Researcher: The target is the Gag-pol polyprotein of Heracleum sosnowskyi, possibly a single domain of it.

Target sequence: MAENTQAGSIAQKVQPTSVSRYETIRVQILRPVEYPIWKVKMTMFLEATDPKYLDRINDGPHMPTKLSPVVAGQEQKTVPKEKKDMTPEDISSIAKDAKVRHLLQSALDNVMSNRVIGCKTAKEIWDALEVRCQGTSAIKKNRKTILTQEYEHFASRSDETLTDTYDKFCKLLNDLSMVDKEYDIEESNLKFLLSLPERWDLKATTIRDNYDLAETDLDEIYGLLKTHELEI

Starting binder: SEFAEALFSEEKRNKKGNEVDFLYVYSIDDAKEFFSENGMSFLKDEDGEYYAEYNGLKAKVTPLPRLDDGRLVLSIRQ

Predicted starting complex, target first:
């Protein structure tokens, strides 16, 4: 007879088999703009379902091997196992690829599902999703070139507020980072200061004279400028 | 129920199809009981596809391959 010290929680455990009969897990449908977060969460979901599912998306389908027979004067080679040589674990691991493919497909909308329908393995689907959501290397390279040109010609318009210019510059730096282009903090701080309209020239010079741009965050430079915005 | 209300929430209707729920059960009878306990119907349409219904709203239910531990997996999405 159970003590009634925590009746609510104890009462919920009276029929553990009925509680264990169900499990639900909610997963996001892939949206390309959310791919980095989706990838992390989907990886966690696959691992929680079966830790060996990560092997399928990281390494590809299970392809068990053995050493070739020993023959005097010949070097042994790694060859595929025959059916008779497979362990129960080999058979289970081979079957997991289809199970992972079904879970992945269930987390895709119809458009993305059709784009990967020709993939034959879980790893092929997984890798194709990365390419289609992050673009090909050529597309990324072209985007990088375009953004670099925008950076080189970055300048505030005379009718923009300091905040408008700051927000545009931060967005541009973030976009460059997503295509693997990073600038030293000193360079990007200087670029921001040099991009401001002429009315800021004295303040920009004062900041450059009194602060080490290599050790000062861009938001600190913005804050210093912001305190004087109404005076300009 | 909380599950049914979350599945058919206003946020999901506005962003239709942005989430999928996976239901892990050991049998189709357990799935029927799960839906019944949540105030939902578990039915087939005229094309033979499963769906769950709650207050006139429908979600598609798709059986997936069983896991190694024998559980049946059902994907549920609006």
């Amino acid at each position: 007879m159970a003590e009634n010290t925590q009746a609510g929680s104890i009462a919920q455990k009276v029929q553990p088999t009925s509680v264990s009969r169900y499990e639900t897990i909610r997963v996001q449908i892939l949206r390309p703009v959310e791919y980095p977060i989706w990838k992390v969460k989907m990886t966690m979901f696959l691992e929680a379902t079966d830790p060996k599912y990560l092997d399928r998306i990281n390494d590809g389908p299970h392809m068990p091997t053995k050493l070739s027979p020993v023959v005097a004067g010949q070097e042994q080679k790694t060859v595929p196992k025959e059916k008779k040589d497979m362990t129960p674990e080999d058979i289970s691991s081979i079957a997991k690829d289809a199970k992972v493919r079904h879970l992945l497909q269930s987390a895709l909308d119809n458009v993305m599902s059709n784009r990967v329908i020709g993939c034959k393995t879980a790893k092929e689907i997984w890798d194709a999703l990365e390419v289609r959501c992050q673009g090909t290397s050529a597309i990324k390279k072209n985007r990088k070139t375009i953004l670099t040109q925008e950076y080189e010609h970055f300048a505030s318009r005379s009718d923009e507020t300091l905040t408008d210019t700051y927000d545009k510059f931060c967005k541009l730096l973030n976009d460059l980072s997503m295509v693997d282009k990073e600038y030293d903090i000193e360079e990007s701080n200087l670029k921001f200061l040099l991009s401001l309209p002429e009315r800021w020239d004295l303040k920009a010079t004062t900041i450059r004279d009194n602060y080490d741009l290599a050790e000062t965050d861009l938001d600190e430079i913005y804050g210093l400028l912001k305190t004087h915005e109404l005076e300009i | 129920s909380e599950f049914a209300e979350a599945l058919f929430s206003e946020e999901k209707r506005n962003k239709k199809g942005n989430e999928v729920d996976f239901l892990y059960v050991y049998s189709i009878d357990d799935a029927k009981e799960f839906f019944s306990e949540n105030g939902m119907s578990f039915l087939k349409d005229e094309d033979g596809e499963y769906y769950a219904e709650y207050n006139g709203l429908k979600a598609k239910v798709t059986p997936l391959p069983r896991l190694d531990d024998g559980r049946l997996v059902l994907s549920i999405r609006q």

Modeller: Every structure and binding effect here is a model's prediction, presumably a reasonable guess but not a measurement.

Researcher: What do F3T and D68E do to the starting binder?

Modeller: Predicted affinity falls sharply. Helix residue F3 rested on target T24, while loop residue D68 hydrogen-bonded to target S92 and formed salt bridges with K96 and K99, despite nearby D50. The variant cannot be placed reliably on the target, so there are no new contacts to show which substitution matters.

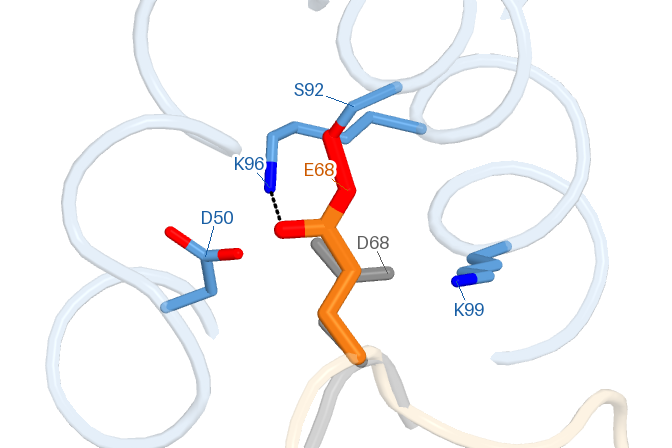
D68E beside target D50, S92, K96 and K99, with the old side chain gray, the new one orange and target residues blue. Dashes in these pictures mark polar contacts in a single prediction; the text follows the consensus of the predictions, so the two can differ.

Researcher: What about P65F with Q78L?

Modeller: This variant comes out ahead in the prediction. Strand residue P65 touched only target H102, whereas F65 also reaches K99 and L103, although binder D68 loses its salt bridge to K99. The ring plausibly covers more of that helix, but Q78L is untested alone, even if neither residue at 78 makes a lasting contact. Both substitutions enter the working design.

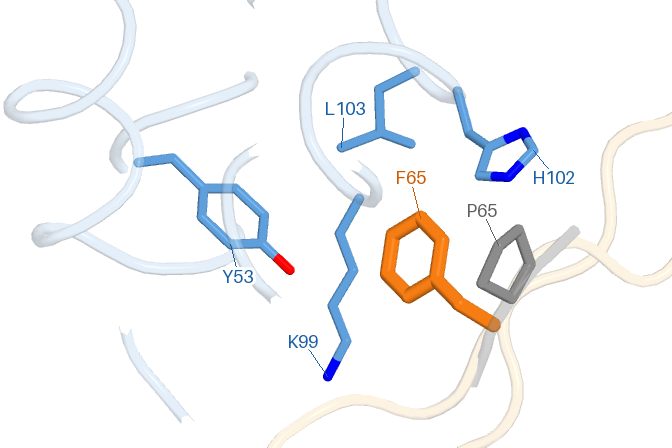
P65F with target Y53, K99, H102 and L103.

Researcher: And N18H with Y26E, both in loops?

Modeller: Predicted affinity is essentially unchanged. Binder position 18 keeps its backbone hydrogen bond to target I29, which needs no particular side chain, and position 26 only grazes target R21 either way. Neither substitution is kept.

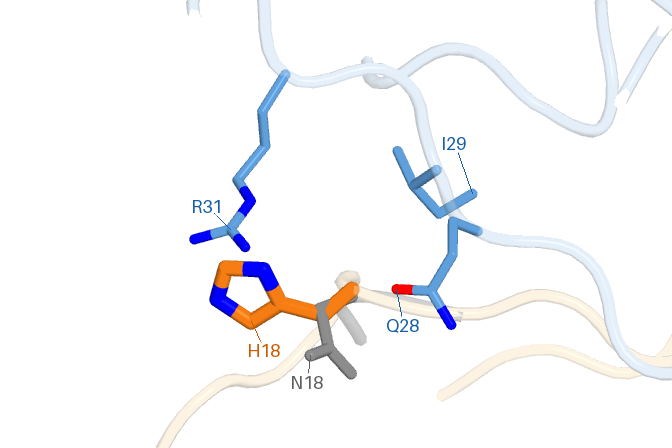
N18H near target Q28, I29 and R31.

Researcher: Suppose the substitutions are E2K and N18A.

Modeller: The predicted effect is neutral, so the working design stands. Binder position 2 has no persistent contact with either charge, and even alanine at 18 preserves the backbone bond to target I29.

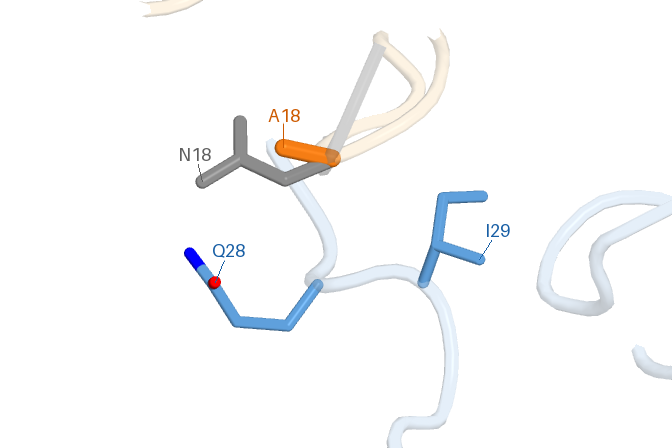
N18A next to target Q28 and I29.

Researcher: How do L7Q and V20H fare?

Modeller: By the model, this variant is less likely to bind. V20, on the binder strand that pairs with the target's, nestled against target V27, I29 and A107. Histidine keeps the backbone pairing but trades that packing for contact and a hydrogen bond with target S106, while binder R77 loses its bond there. A polar ring probably suits this greasy spot poorly, though L7Q also removes a faint contact with target R26.

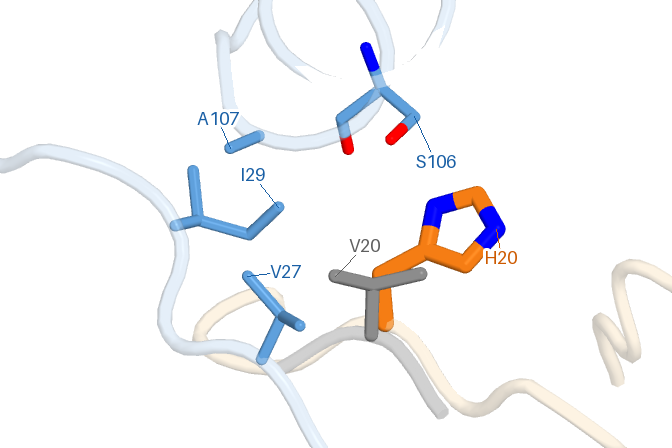
V20H among target V27, I29, S106 and A107.

Researcher: What happens with E2L and F65M?

Modeller: The variant comes out far behind in the prediction. Binder position 2 still has no stable contact, and M65 touches the same target K99, H102 and L103 as phenylalanine. Binder V20 loses target A107, but that also happened in a neutral variant. A flat, rigid ring may fit better than a flexible chain, though the contacts don't explain so large a drop.

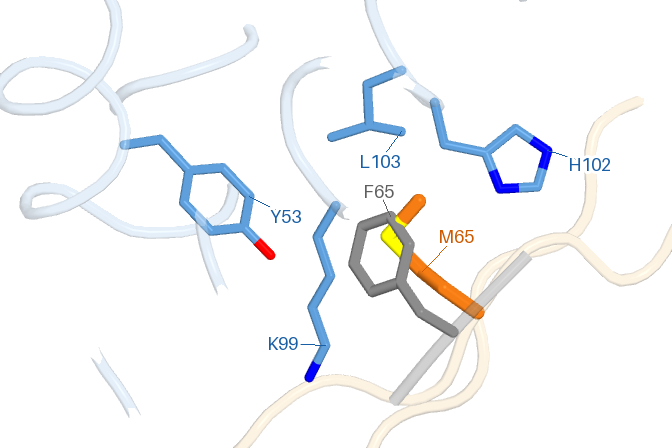
F65M against target Y53, K99, H102 and L103.

Researcher: How about N18R and D30F?

Modeller: Predicted affinity stays about level, and neither is adopted. R18 retains the backbone bond to target I29 and leans on target R31, bringing positive charges together. In a binder helix, F30 replaces a salt bridge to target R21 with packing against it. Gains and losses may cancel, or both positions may matter little.

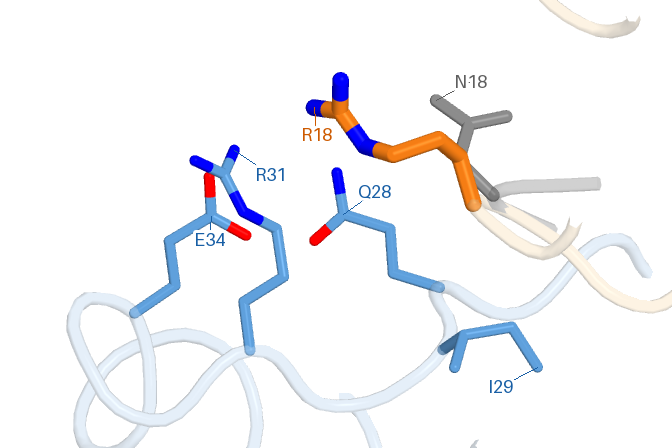
N18R with target Q28, I29, R31 and E34.

Researcher: What if N18I comes with F22Y?

Modeller: The predicted effect is negative. I18 keeps the usual backbone bond. Binder strand residue F22 sat among target V27, F45, L103 and S106; tyrosine retains those contacts and adds hydrogen bonds to S106 and the L103 backbone. Since position 18 has been tolerant, I suspect the hydroxyl, whose bonds may not repay the cost of burying it in a largely nonpolar pocket.

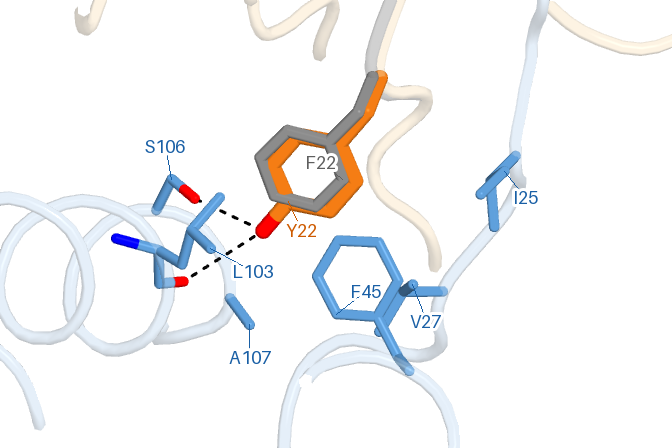
F22Y amid target I25, V27, F45, L103, S106 and A107.

Researcher: And F22M with V25I?

Modeller: Predicted affinity falls. M22 keeps the backbone pairing with target I25 but packs only on F45, giving up V27, L103 and S106. Binder position 25 touches target Y22 before and after. An underfilled pocket is the likelier cause, although the substitutions aren't separated.

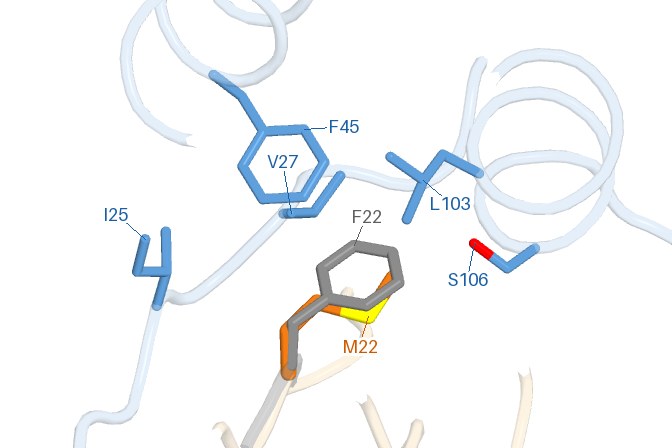
F22M with target I25, V27, F45, L103 and S106.

Researcher: What comes of E19D and R77Q?

Modeller: This pair comes out behind in the prediction. Binder strand residue E19 had a salt bridge to target R26 and a hydrogen bond to Q28; the shorter aspartate merely rests on R26. Binder R77 hydrogen-bonded to the backbone of target S106 and L108, where a helix ends, while glutamine only brushes I29 and S106. Arginine suits exposed carbonyls, so its loss may matter, but both substitutions remove bonds.

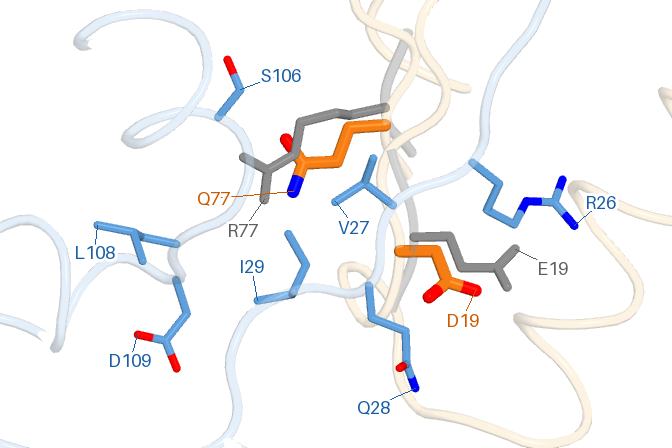
E19D and R77Q near target R26, V27, Q28, I29, S106, L108 and D109.

Researcher: What do E33M and L67F give?

Modeller: The prediction is roughly a tie, leaving the working design as it is. Helix residue 33 loses its salt bridge to target R21 and most of its contact with Y22. Strand residue F67 rests on target T49 as leucine did. Binder Y24 loses its hydrogen bond to T49, and binder D68 shifts its salt bridge from target K96 to K99, away from D50. These polar contacts seem negotiable.

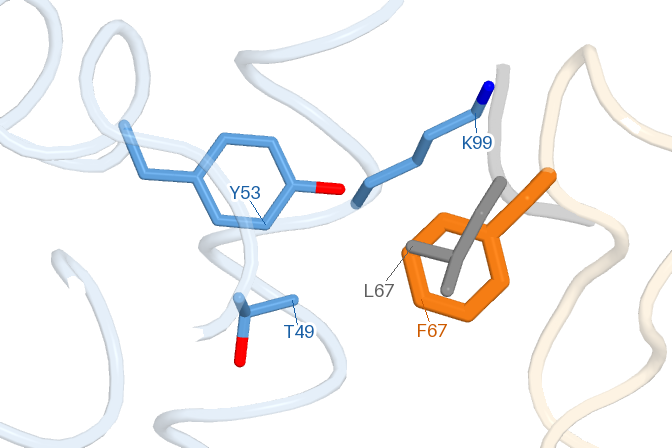
L67F beside target T49, Y53 and K99.

Researcher: Suppose E19D is paired with L23F.

Modeller: The variant is much less likely to bind, by the model. D19 again keeps only its packing on target R26. Binder strand residue L23 skimmed target Y22, E23 and T24; phenylalanine packs on T24, while binder F34 loses that contact and R77 loses its bond to target S106. The bulkier ring may disturb how the binder sits.

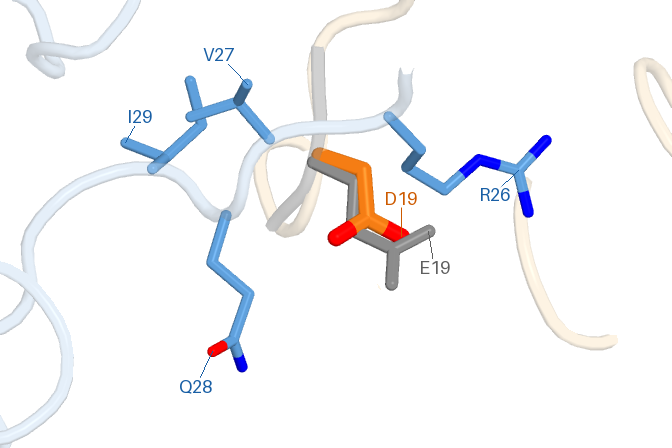
E19D with target R26, V27, Q28 and I29.

Researcher: And E19D with R71Y?

Modeller: Predicted affinity drops. D19 gives up the same bonds as before. Binder strand residue R71 formed a salt bridge with target E23, whereas tyrosine hardly reaches E23 or R21. Losing that charge pair is a plausible cause, though E19D could contribute.

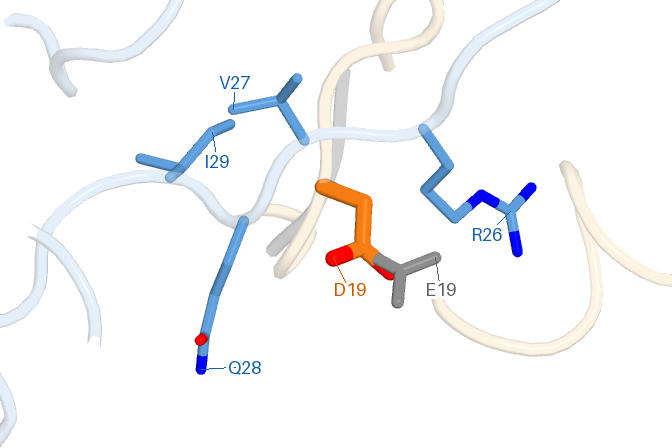
E19D alongside target R26, V27, Q28 and I29.

Researcher: How do V25L and L64N compare with the working design?

Modeller: Their predicted effect is strongly negative. L25 still touches target Y22. Binder strand residue L64 lay lightly against target H102, L103 and S106, while asparagine packs on H102 and hydrogen-bonds to it. Leucine may support the nonpolar interface or the binder's fold, or position 25 may prefer valine; the contacts don't settle it.

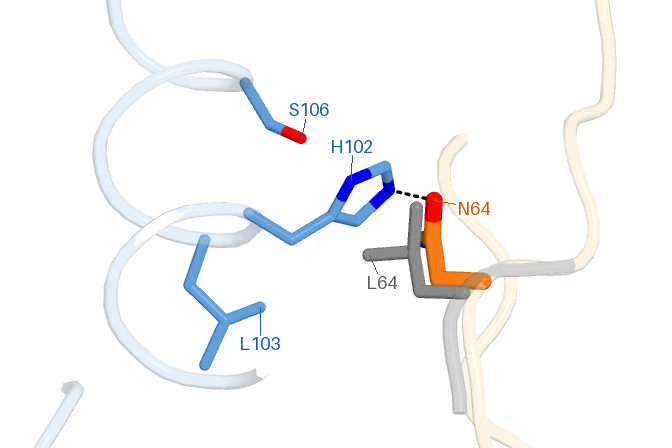
L64N near target H102, L103 and S106.

Researcher: What about E19D with Y24F?

Modeller: Predicted affinity rises, and both substitutions join the working design. Binder strand residue 24 keeps its backbone pairing with target E23 and its packing on E23 and I25, but exchanges T49, hydrogen bond included, for F45. Binder V20 also gains contact with target S106. Without the hydroxyl, the ring may settle better into the nonpolar patch. D19 again loses its bonds, so those look dispensable here, which points toward its partners in the earlier declines, though it is never tested alone.

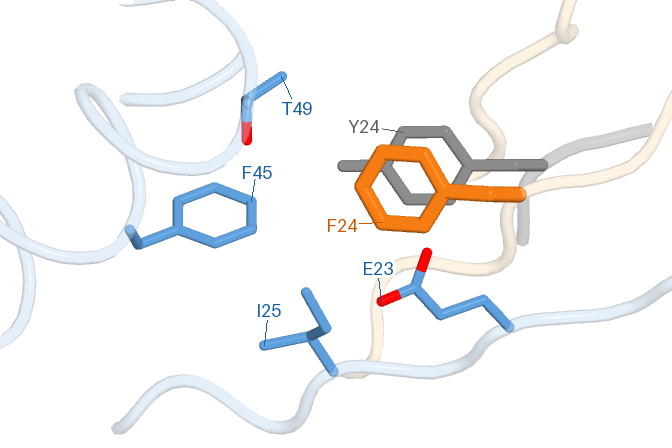
Y24F with target E23, I25, F45 and T49.

Researcher: Which design is best overall?

Modeller: The one carrying E19D, Y24F, P65F and Q78L. It comes out far ahead of the start in the prediction, with a confidently modelled interface.

Final binder: SEFAEALFSEEKRNKKGNDVDFLFVYSIDDAKEFFSENGMSFLKDEDGEYYAEYNGLKAKVTPLFRLDDGRLVLSIRL

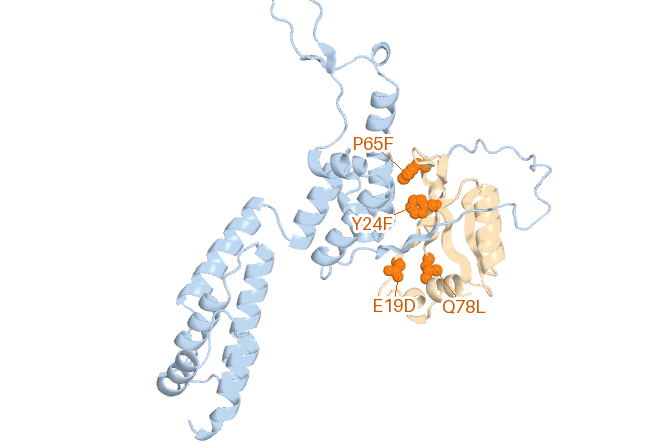
The final complex, with the target pale blue, the binder pale orange and side chains that differ from the start as orange spheres.

Researcher: What does this target want from a binder?

Modeller: The predictions favor a strand paired with target E23 through I29, presenting valine at binder position 20 and phenylalanines at 22 and 24 to the nonpolar surface around target I25, V27, F45 and L103. They also favor phenylalanine at binder 65 against the target's H102 helix, arginine at 71 for target E23, and arginine at 77 for the backbone of target S106 and L108. Binder position 18 accepts varied side chains.

They disfavor variants with polar groups at binder 20, 22 or 64, methionine at 22 or 65, or extra bulk at 23 or 25, as well as F3T with D68E. All of this rests on paired substitutions, but well-fitted nonpolar packing appears to count for more than added hydrogen bonds.